Student: The target is a helix-turn-helix transcriptional regulator from Actinomycetes, with this sequence: MTLMDTMTRPTLTRRERVVLARLDEEVTLEEIARELYVTRNTVKSQVRSVYRKLGISSRAEAVRAAKGLDLR

The starting antibody Fv, numbered sequentially along each chain, is: VH: EVQLVESGGGLVKPGGSLKLSCAASGFTFSSYVMSWVRQTPEKRLELVAHINPDGSKTYYPDTVKGRFTISRDNAKNTLYLQMSSLKSEDTAMYYCTRLGRFDLAMEYWGQGTTLTVSS VL: DIVMTQSHKFMSTSVGDRVSITCKASQDVRSKLAWYQQRPGQSPKLLIYSADSRHTGVPDRFTGSGSGTDFTFTISSVQAEDLAVYYCQQNYELPVTFGGGTKLEIK

Backbone model:
């Protein structure tokens, strides 16, 4: 029984987790879109949704979240 | 500035009860998993309890399950630990901790409050 | 429960030295490993989370490494203020558990 599964609730969709896992301090949304075979606007929408669901407002916070959620 | 301030420790006889409080400030208290951790006289660190952000889920190791109750009042930004059926083994410094939102490491610790259980 | 073992209870070093403290988990804890510093008379303080990430404000001479069961905490150039007990902790599985601590003494 993991601490994460017991004390927190998952809020991100599978696609949101995939996008979040690809964020780093340097990557562009276009690069992520190319890797995932979607439009840049699709990636932007997913990033906005991730930020809202996690309550974060910066790329640095997103990178920390991805690491803490063990998505990298 | 994140602050966690524990209070309510003292000297109690075996079988007794005591309630600890932890006043939180400098962050959105209702957004975080909170925990009580104790440090024994031998300096071992032990989890006492976890509580999730809205208070709906708790966890206790077997050593305290049934005797201790963690709770929170999000309107008052306060974490609690109700202890009963106290034993000499419960003698320790009790710390309030705030876990990281995603990594769940114990990011901030209070100064601690001391419980001594002795005849 | 997952047992966290720090094989050295004491380590002695000099200012400027590189020192490494080890921690072994009885089961795979992935990278869910934290390191805490407790200076004399103070509360524990988070230094490293997720095995290798420094908490906000932690000097870069403090590093962590490892995954699975074998973890290392390193101070690249020890300072006098690093006199403390260092604890590892797994936070993968309930109950979260701590190592017994390693006291770093400065000659």
């Amino acid at each position: 029984m993991t601490l994460m599964d017991t004390m927190t609730r998952p809020t991100l969709t599978r696609r949101e987790r995939v996008v979040l896992a690809r964020l780093d301090e340097e990557v562009t949304l276009e690069e992520i879109a190319r890797e995932l075979y979607v439009t840049r606007n699709t990636v932007k929408s997913q990033v906005r949704s991730v930020y809202r669901k996690l309550g974060i407002s910066s790329r640095a916070e997103a990178v920390r979240a991805a690491k803490g959620l063990d998505l990298r | 500035e994140v602050q966690l301030v524990e209070s309510g420790g003292g000297l109690v006889k075996p079988g007794g009860s005591l309630k600890l409080s932890c006043a939180a400030s400098g962050f959105t208290f209702s957004s975080y998993v909170m925990s009580w951790v104790r440090q024994t006289p031998e300096k071992r660190l032990e989890l006492v309890a976890h509580i999730n952000p809205d208070g709906s889920k708790t966890y206790y190791p077997d050593t305290v399950k049934g005797r201790f109750t963690i709770s929170r009042d999000n309107a008052k930004n306060t974490l609690y630990l109700q202890m009963s059926s106290l034993k000499s083994e419960d003698t320790a410094m009790y710390y309030c901790t705030r876990l990281g939102r995603f990594d769940l490491a114990m990011e901030y610790w209070g100064q601690g409050t001391t419980l001594t259980v002795s005849s | 429960d997952i047992v966290m073992t720090q094989s050295h209870k004491f380590m002695s070093t000099s200012v400027g030295d590189r020192v490494s403290i080890t921690c072994k988990a009885s089961q795979d804890v992935r990278s869910k490993l934290a390191w805490y510093q407790q200076r004399p008379g103070q509360s524990p303080k988070l230094l490293i989370y997720s095995a290798d990430s420094r908490h906000t404000g932690v000097p870069d001479r403090f590093t962590g490494s490892g995954s699975g069961t074998d973890f290392t905490f390193t101070i690249s150039s020890v300072q006098a203020e690093d006199l403390a007990v260092y604890y590892c902790q797994q936070n993968y599985e309930l109950p979260v558990t701590f190592g017994g601590g390693t006291k770093l003494e400065i000659k």

Tutor: All structures and effects here are computational, with each outcome decided by a prediction rather than an assay.

Student: What happens with VH p.Tyr59Ala and p.Phe102Asn together?

Tutor: They are predicted to impair binding, and the mutant cannot be placed reliably on the target. VH Phe102, in CDR-H3, originally rests against target Leu54, Ile56, Ala65, Gly68 and Leu69, while VH Tyr59 makes no lasting contact. A small polar asparagine probably suits that hydrophobic patch poorly, though the edits are not separated. The starting design remains the template.

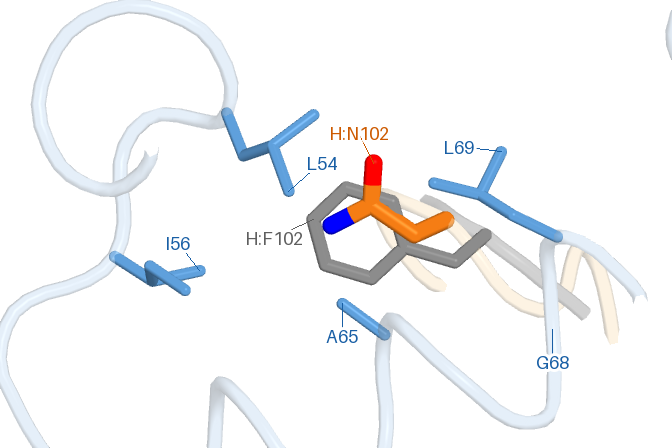
VH p.Phe102Asn beside target Leu54, Ile56, Ala65, Gly68 and Leu69, with the old side chain gray, the new one orange and the target blue. Here and below, any dashes link polar atoms that lie close in one sampled model; the description keeps to bonds found in a majority of the models.

Student: What about VL p.Leu94Phe, in CDR-L3?

Tutor: Predicted affinity is about the same, so the template stays. The backbone hydrogen bond to target Met1 survives, but the ring loses leucine's packing on target Thr2, Leu3 and Thr6. New contacts elsewhere, including VL Val96 with target Leu3, may compensate.

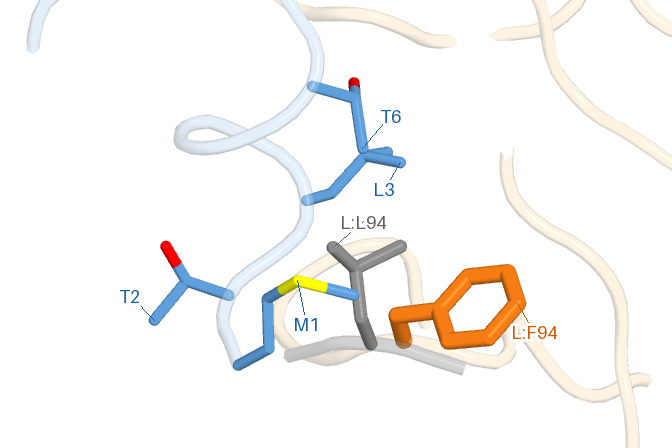
VL p.Leu94Phe with target Met1, Thr2, Leu3 and Thr6.

Student: And VH p.Leu104Phe with VL p.Ser50Tyr and p.Tyr92Leu?

Tutor: This is a predicted gain, and the mutant becomes the template. VH Phe104 keeps target Leu3 and Met4 and trades Thr8 for Met7, a plausible partner for an aromatic ring. VL Tyr50 lies against target Lys67, as serine did, while VL Leu92 only grazes the N-terminus that tyrosine held. Target Lys67 swaps a salt bridge with VL Asp52 for a hydrogen bond with VL Ser53, and VL Arg30 pairs with target Asp70. No single edit can take the credit.

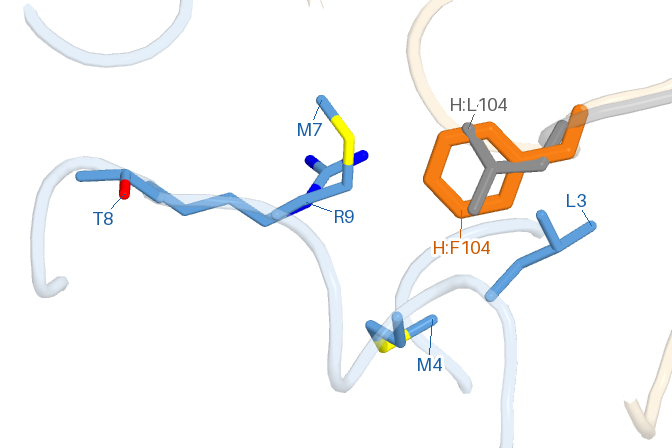
VH p.Leu104Phe with target Leu3, Met4, Met7, Thr8 and Arg9.

Student: How does VH p.Phe102Trp fare?

Tutor: It is predicted to improve binding and is carried forward. In the template, phenylalanine touches target Leu54, Ile56 and Ala65. Tryptophan gives up Ile56, reaches target Met4 and Pro10, and hydrogen-bonds to the Leu54 backbone. The larger ring probably fills the patch better, and its NH offers a donor that phenylalanine lacks.

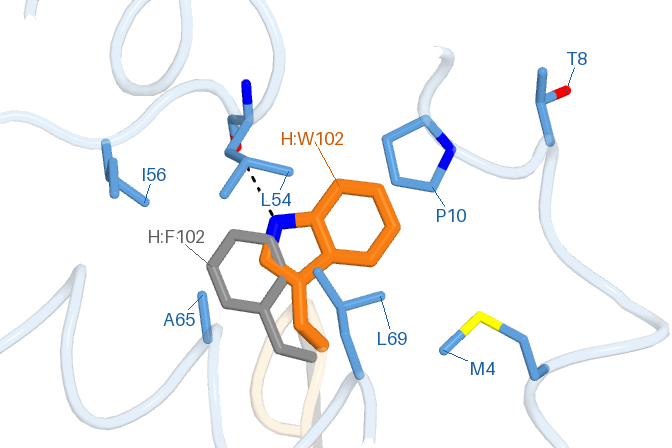
VH p.Phe102Trp with target Met4, Thr8, Pro10, Leu54, Ile56, Ala65 and Leu69.

Student: What does VH p.Phe104Ile do?

Tutor: Predicted affinity is lower, so phenylalanine stays. Isoleucine keeps target Leu3 and Met4 but misses Met7. VH Arg101 also loses target Gly55, and VL Lys32 its salt bridge to target Asp70. Hydrophobicity alone seems insufficient here; the ring's reach probably matters.

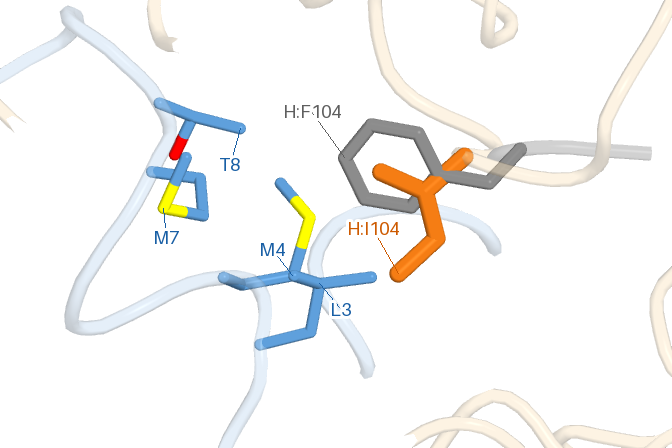
VH p.Phe104Ile with target Leu3, Met4, Met7 and Thr8.

Student: Suppose we combine VH p.Arg101Met and p.Glu107Tyr with VL p.Tyr49Thr and p.Val96Met?

Tutor: The predicted loss is large, with no dependable binding pose, and the template stands. In it, VH Arg101 hydrogen-bonds to the backbone of target Leu54 and Gly55, which methionine's side chain cannot do. VH Glu107 forms a salt bridge with target Arg64, framework VL Tyr49 leans on that same arginine, and VL Val96 touches target Leu3. Any of these changes could contribute.

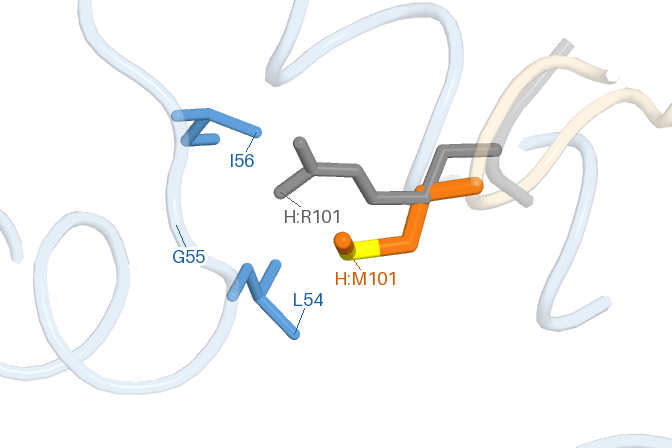
VH p.Arg101Met with target Leu54, Gly55 and Ile56.

Student: What about VL p.Leu94Ile?

Tutor: Predicted affinity is higher, and isoleucine joins the template. It keeps leucine's backbone hydrogen bond to target Met1 and its packing on Met1 and Leu3, and adds target Thr6. Since phenylalanine brought no predicted gain here, shape seems to matter more than bulk.

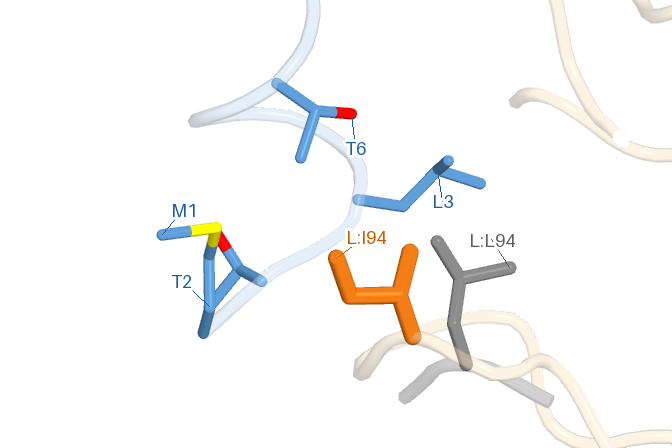
VL p.Leu94Ile with target Met1, Thr2, Leu3 and Thr6.

Student: And VH p.Tyr59Phe with VL p.Glu93Phe?

Tutor: The pair is predicted to improve binding, and both are kept. VL Glu93 only skims the target's N-terminus, whereas phenylalanine settles against target Thr2. VH Phe59 brushes target Met7, where tyrosine had no stable contact. Extra nonpolar contact may explain the result, but neither edit is isolated.

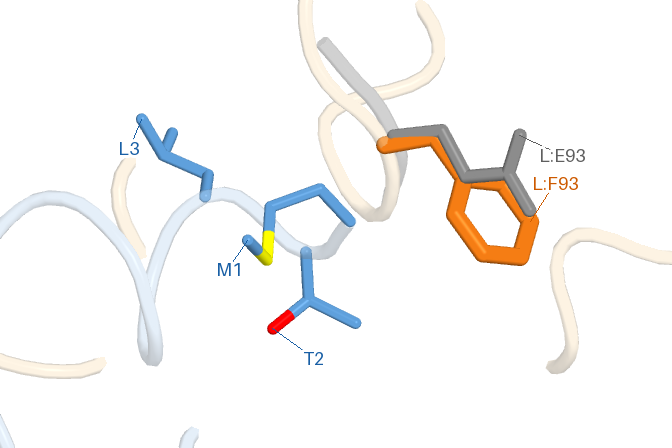
VL p.Glu93Phe with target Met1, Thr2 and Leu3.

Student: What comes of VH p.Ser31Arg and p.Glu107Asp?

Tutor: Predicted binding is essentially unchanged, as is the template. VH Arg31, in CDR-H1, just reaches target Gly55, which serine does not. The shorter VH Asp107 keeps the negative charge but loses glutamate's salt bridge to target Arg64, at no evident net cost.

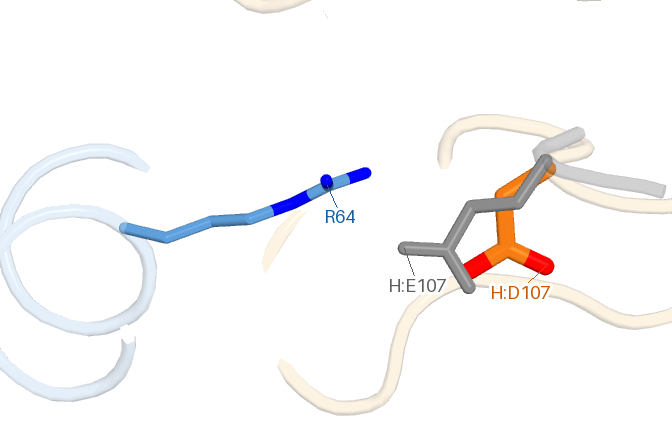
VH p.Glu107Asp with target Arg64.

Student: How about VH p.His50Met, p.Pro53Trp and p.Thr58Met, all in CDR-H2?

Tutor: They give a predicted loss and are dropped. VH Met50 touches target Leu3 and Met7, as histidine does. VH Trp53 meets target Thr8, and VH Met58 has no lasting partner; both replace residues that graze Met7. VH Val33 and Asn52 lose Met7, although VH Lys57 gains it, and VH Arg101 loses its bond to target Gly55. The added bulk may unsettle the surrounding fit.

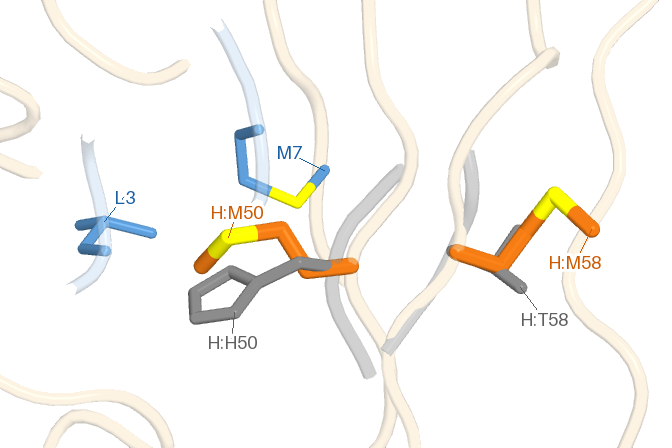
VH p.His50Met and p.Thr58Met with target Leu3 and Met7.

Student: What happens with VH p.Lys57Glu and p.Arg101Gln?

Tutor: Predicted affinity is far lower, so neither is kept. VH position 57 is marginal either way, lightly touching target Thr6. VH Gln101, however, loses arginine's hold on target Leu54 and Gly55, and neighbouring VH Trp102 loses its own bond to Leu54. That makes position 101 the likelier cause.

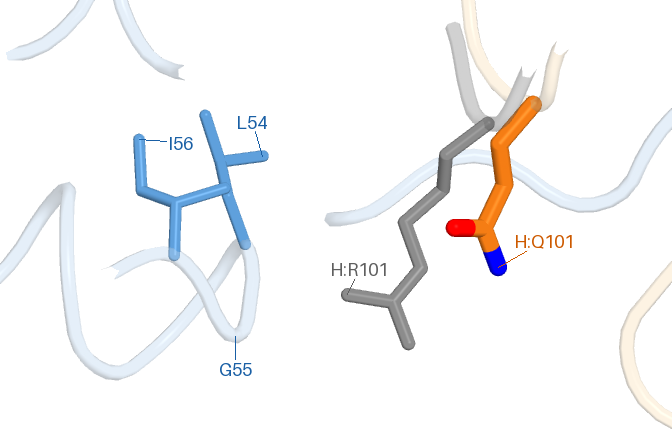
VH p.Arg101Gln with target Leu54, Gly55 and Ile56.

Student: And VH p.Arg101Met with VL p.Lys32Gln, p.Ser53Trp and p.Leu92Gln?

Tutor: These are predicted to impair binding severely, leaving no trustworthy pose, and the template is retained. Besides removing VH Arg101, they replace VL Lys32, which bonds to the target's Gly68 backbone and Asp70, and VL Ser53, which bonds to target Lys67. VL Leu92 by now also holds target Thr2 and Leu3. The blame cannot be apportioned.

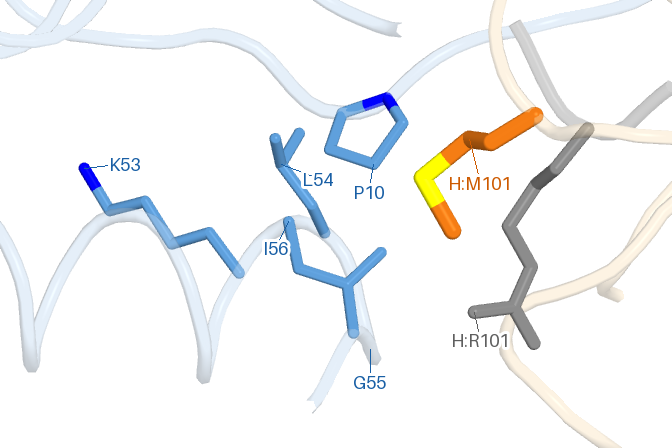
VH p.Arg101Met with target Pro10, Lys53, Leu54, Gly55 and Ile56.

Student: What does VH p.Arg101Gln do alone?

Tutor: It brings a large predicted loss, so arginine stays. The bonds to target Leu54 and Gly55 disappear, VH Trp102 loses its Leu54 hydrogen bond, and VH Phe104 loses target Thr8. Backbone carbonyls at the end of a helix suit a long, positively charged donor. Glutamine is probably too short and lacks the charge, and the adjoining CDR-H3 contacts seem to depend on this anchor.

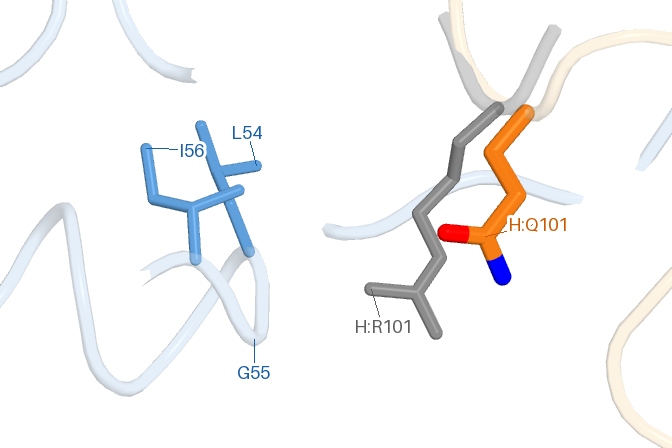
VH p.Arg101Gln with target Leu54, Gly55 and Ile56.

Student: What about VH p.Ile51Thr with VL p.Arg30Thr and p.Tyr50Glu?

Tutor: Predicted affinity falls sharply, and the mutant is set aside. VL Thr30 loses arginine's salt bridge to target Asp70. VL Glu50 still touches target Lys67, but puts a negative charge beside Asp70, where tyrosine offers a hydrogen bond. VH Thr51 loses only a faint touch on target Met7. Poorer charge matching around Asp70 is a plausible cause, though the edits are not separated.

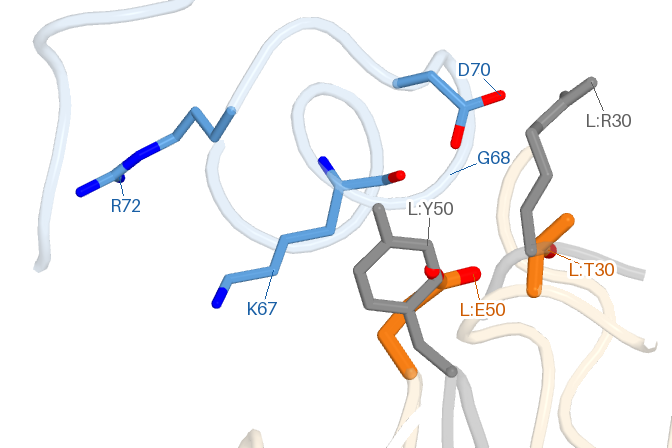
VL p.Tyr50Glu and p.Arg30Thr with target Lys67, Gly68, Asp70 and Arg72.

Student: How does VH p.Glu107Arg fare?

Tutor: It is predicted to impair binding greatly, so the template keeps glutamate. The salt bridge to target Arg64 goes, and VH Asp103 and VL Tyr49 lose Arg64 too, though VH Trp102 picks it up. Aspartate seemed tolerated here, so the reversed charge probably disrupts the cluster around that arginine.

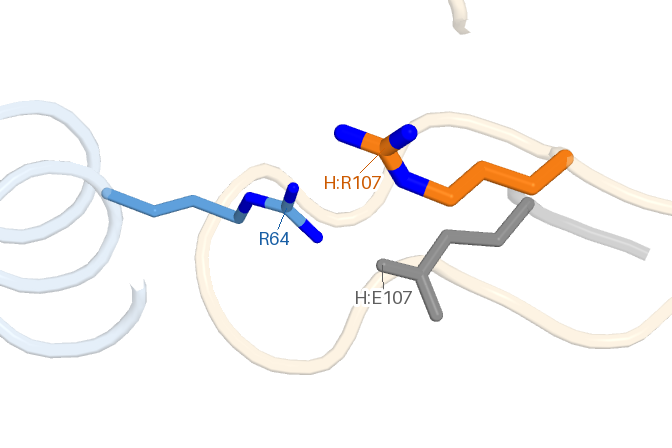
VH p.Glu107Arg with target Arg64.

Student: And VH p.Ser31Arg together with p.Arg101Gln?

Tutor: The result is a large predicted loss, and neither edit is adopted. VH Arg31, like serine, finds no stable partner, while VH Gln101 again lets go of target Leu54 and Gly55. The VH Trp102 bond to Leu54 and the VL Lys32 bridge to target Asp70 also go. An arginine in CDR-H1 apparently cannot stand in for the one in CDR-H3.

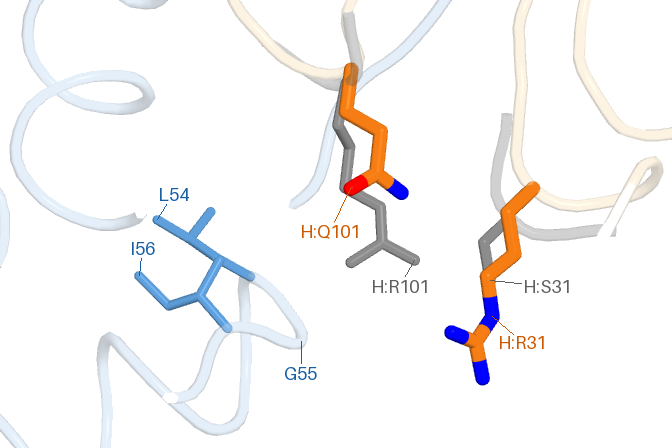
VH p.Arg101Gln and p.Ser31Arg with target Leu54, Gly55 and Ile56.

Student: What about VH p.Ser31Arg, p.Tyr32His, p.Val33Pro and p.Glu107Asp?

Tutor: Together they are predicted to improve binding and become the template. VH Arg31 now rests on target Gly55, VH Pro33 takes over valine's contact with target Met7, and VH Asp107 preserves the Arg64 salt bridge. VH position 32 makes no stable contact before or after.

In CDR-H2, VH Asn52 and Lys57 gain hydrogen bonds to the backbone of target Thr6 and Asp5, respectively, and VH Pro53 replaces His50 and Asn52 against Met7. VH Arg101 loses its Gly55 bond but keeps Leu54. The edits at 31 and 107 were about neutral as a pair, so histidine, proline or both probably contribute, perhaps by reshaping the loops.

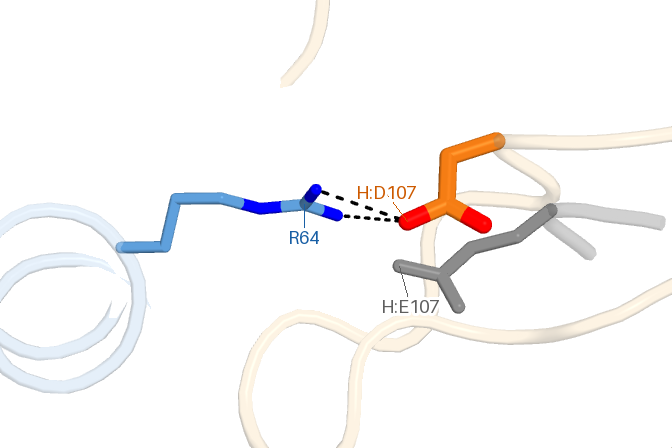
VH p.Glu107Asp with target Arg64.

Student: Which design is best overall?

Tutor: That last mutant, with a confidently modelled interface and far higher predicted affinity than the start: VH: EVQLVESGGGLVKPGGSLKLSCAASGFTFSRHPMSWVRQTPEKRLELVAHINPDGSKTFYPDTVKGRFTISRDNAKNTLYLQMSSLKSEDTAMYYCTRLGRWDFAMDYWGQGTTLTVSS VL: DIVMTQSHKFMSTSVGDRVSITCKASQDVRSKLAWYQQRPGQSPKLLIYYADSRHTGVPDRFTGSGSGTDFTFTISSVQAEDLAVYYCQQNLFIPVTFGGGTKLEIK

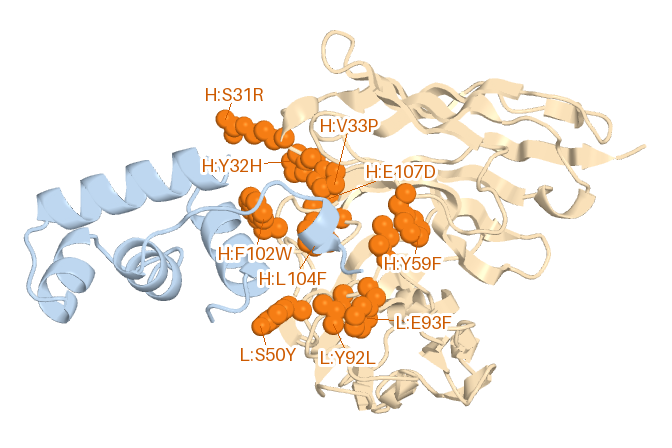
The final complex, with the target pale blue, the binder pale orange and side chains that differ from the start as orange spheres.

Student: So what does this target want from a binder?

Tutor: The predictions favor a CDR-H3 that combines aromatic packing with backbone recognition. That means arginine at VH 101 bonding to target Leu54, tryptophan at VH 102 spanning target Met4, Pro10, Leu54 and Ala65, and phenylalanine at VH 104 covering target Leu3, Met4 and Met7. Along the target's N-terminus they favor isoleucine at VL 94 and, less certainly, nonpolar neighbours at VL 92 and 93.

They also favor matched charges: acids at VH 103 and 107 for target Arg64, and VL Arg30 and Lys32, supported by Tyr50, for target Asp70. The clearest things to avoid are losing VH Arg101, shrinking VH Phe104 and placing a positive charge at VH 107. Combined edits also caution against a small polar residue at VH 102, extra bulk in CDR-H2 and an acid beside target Asp70.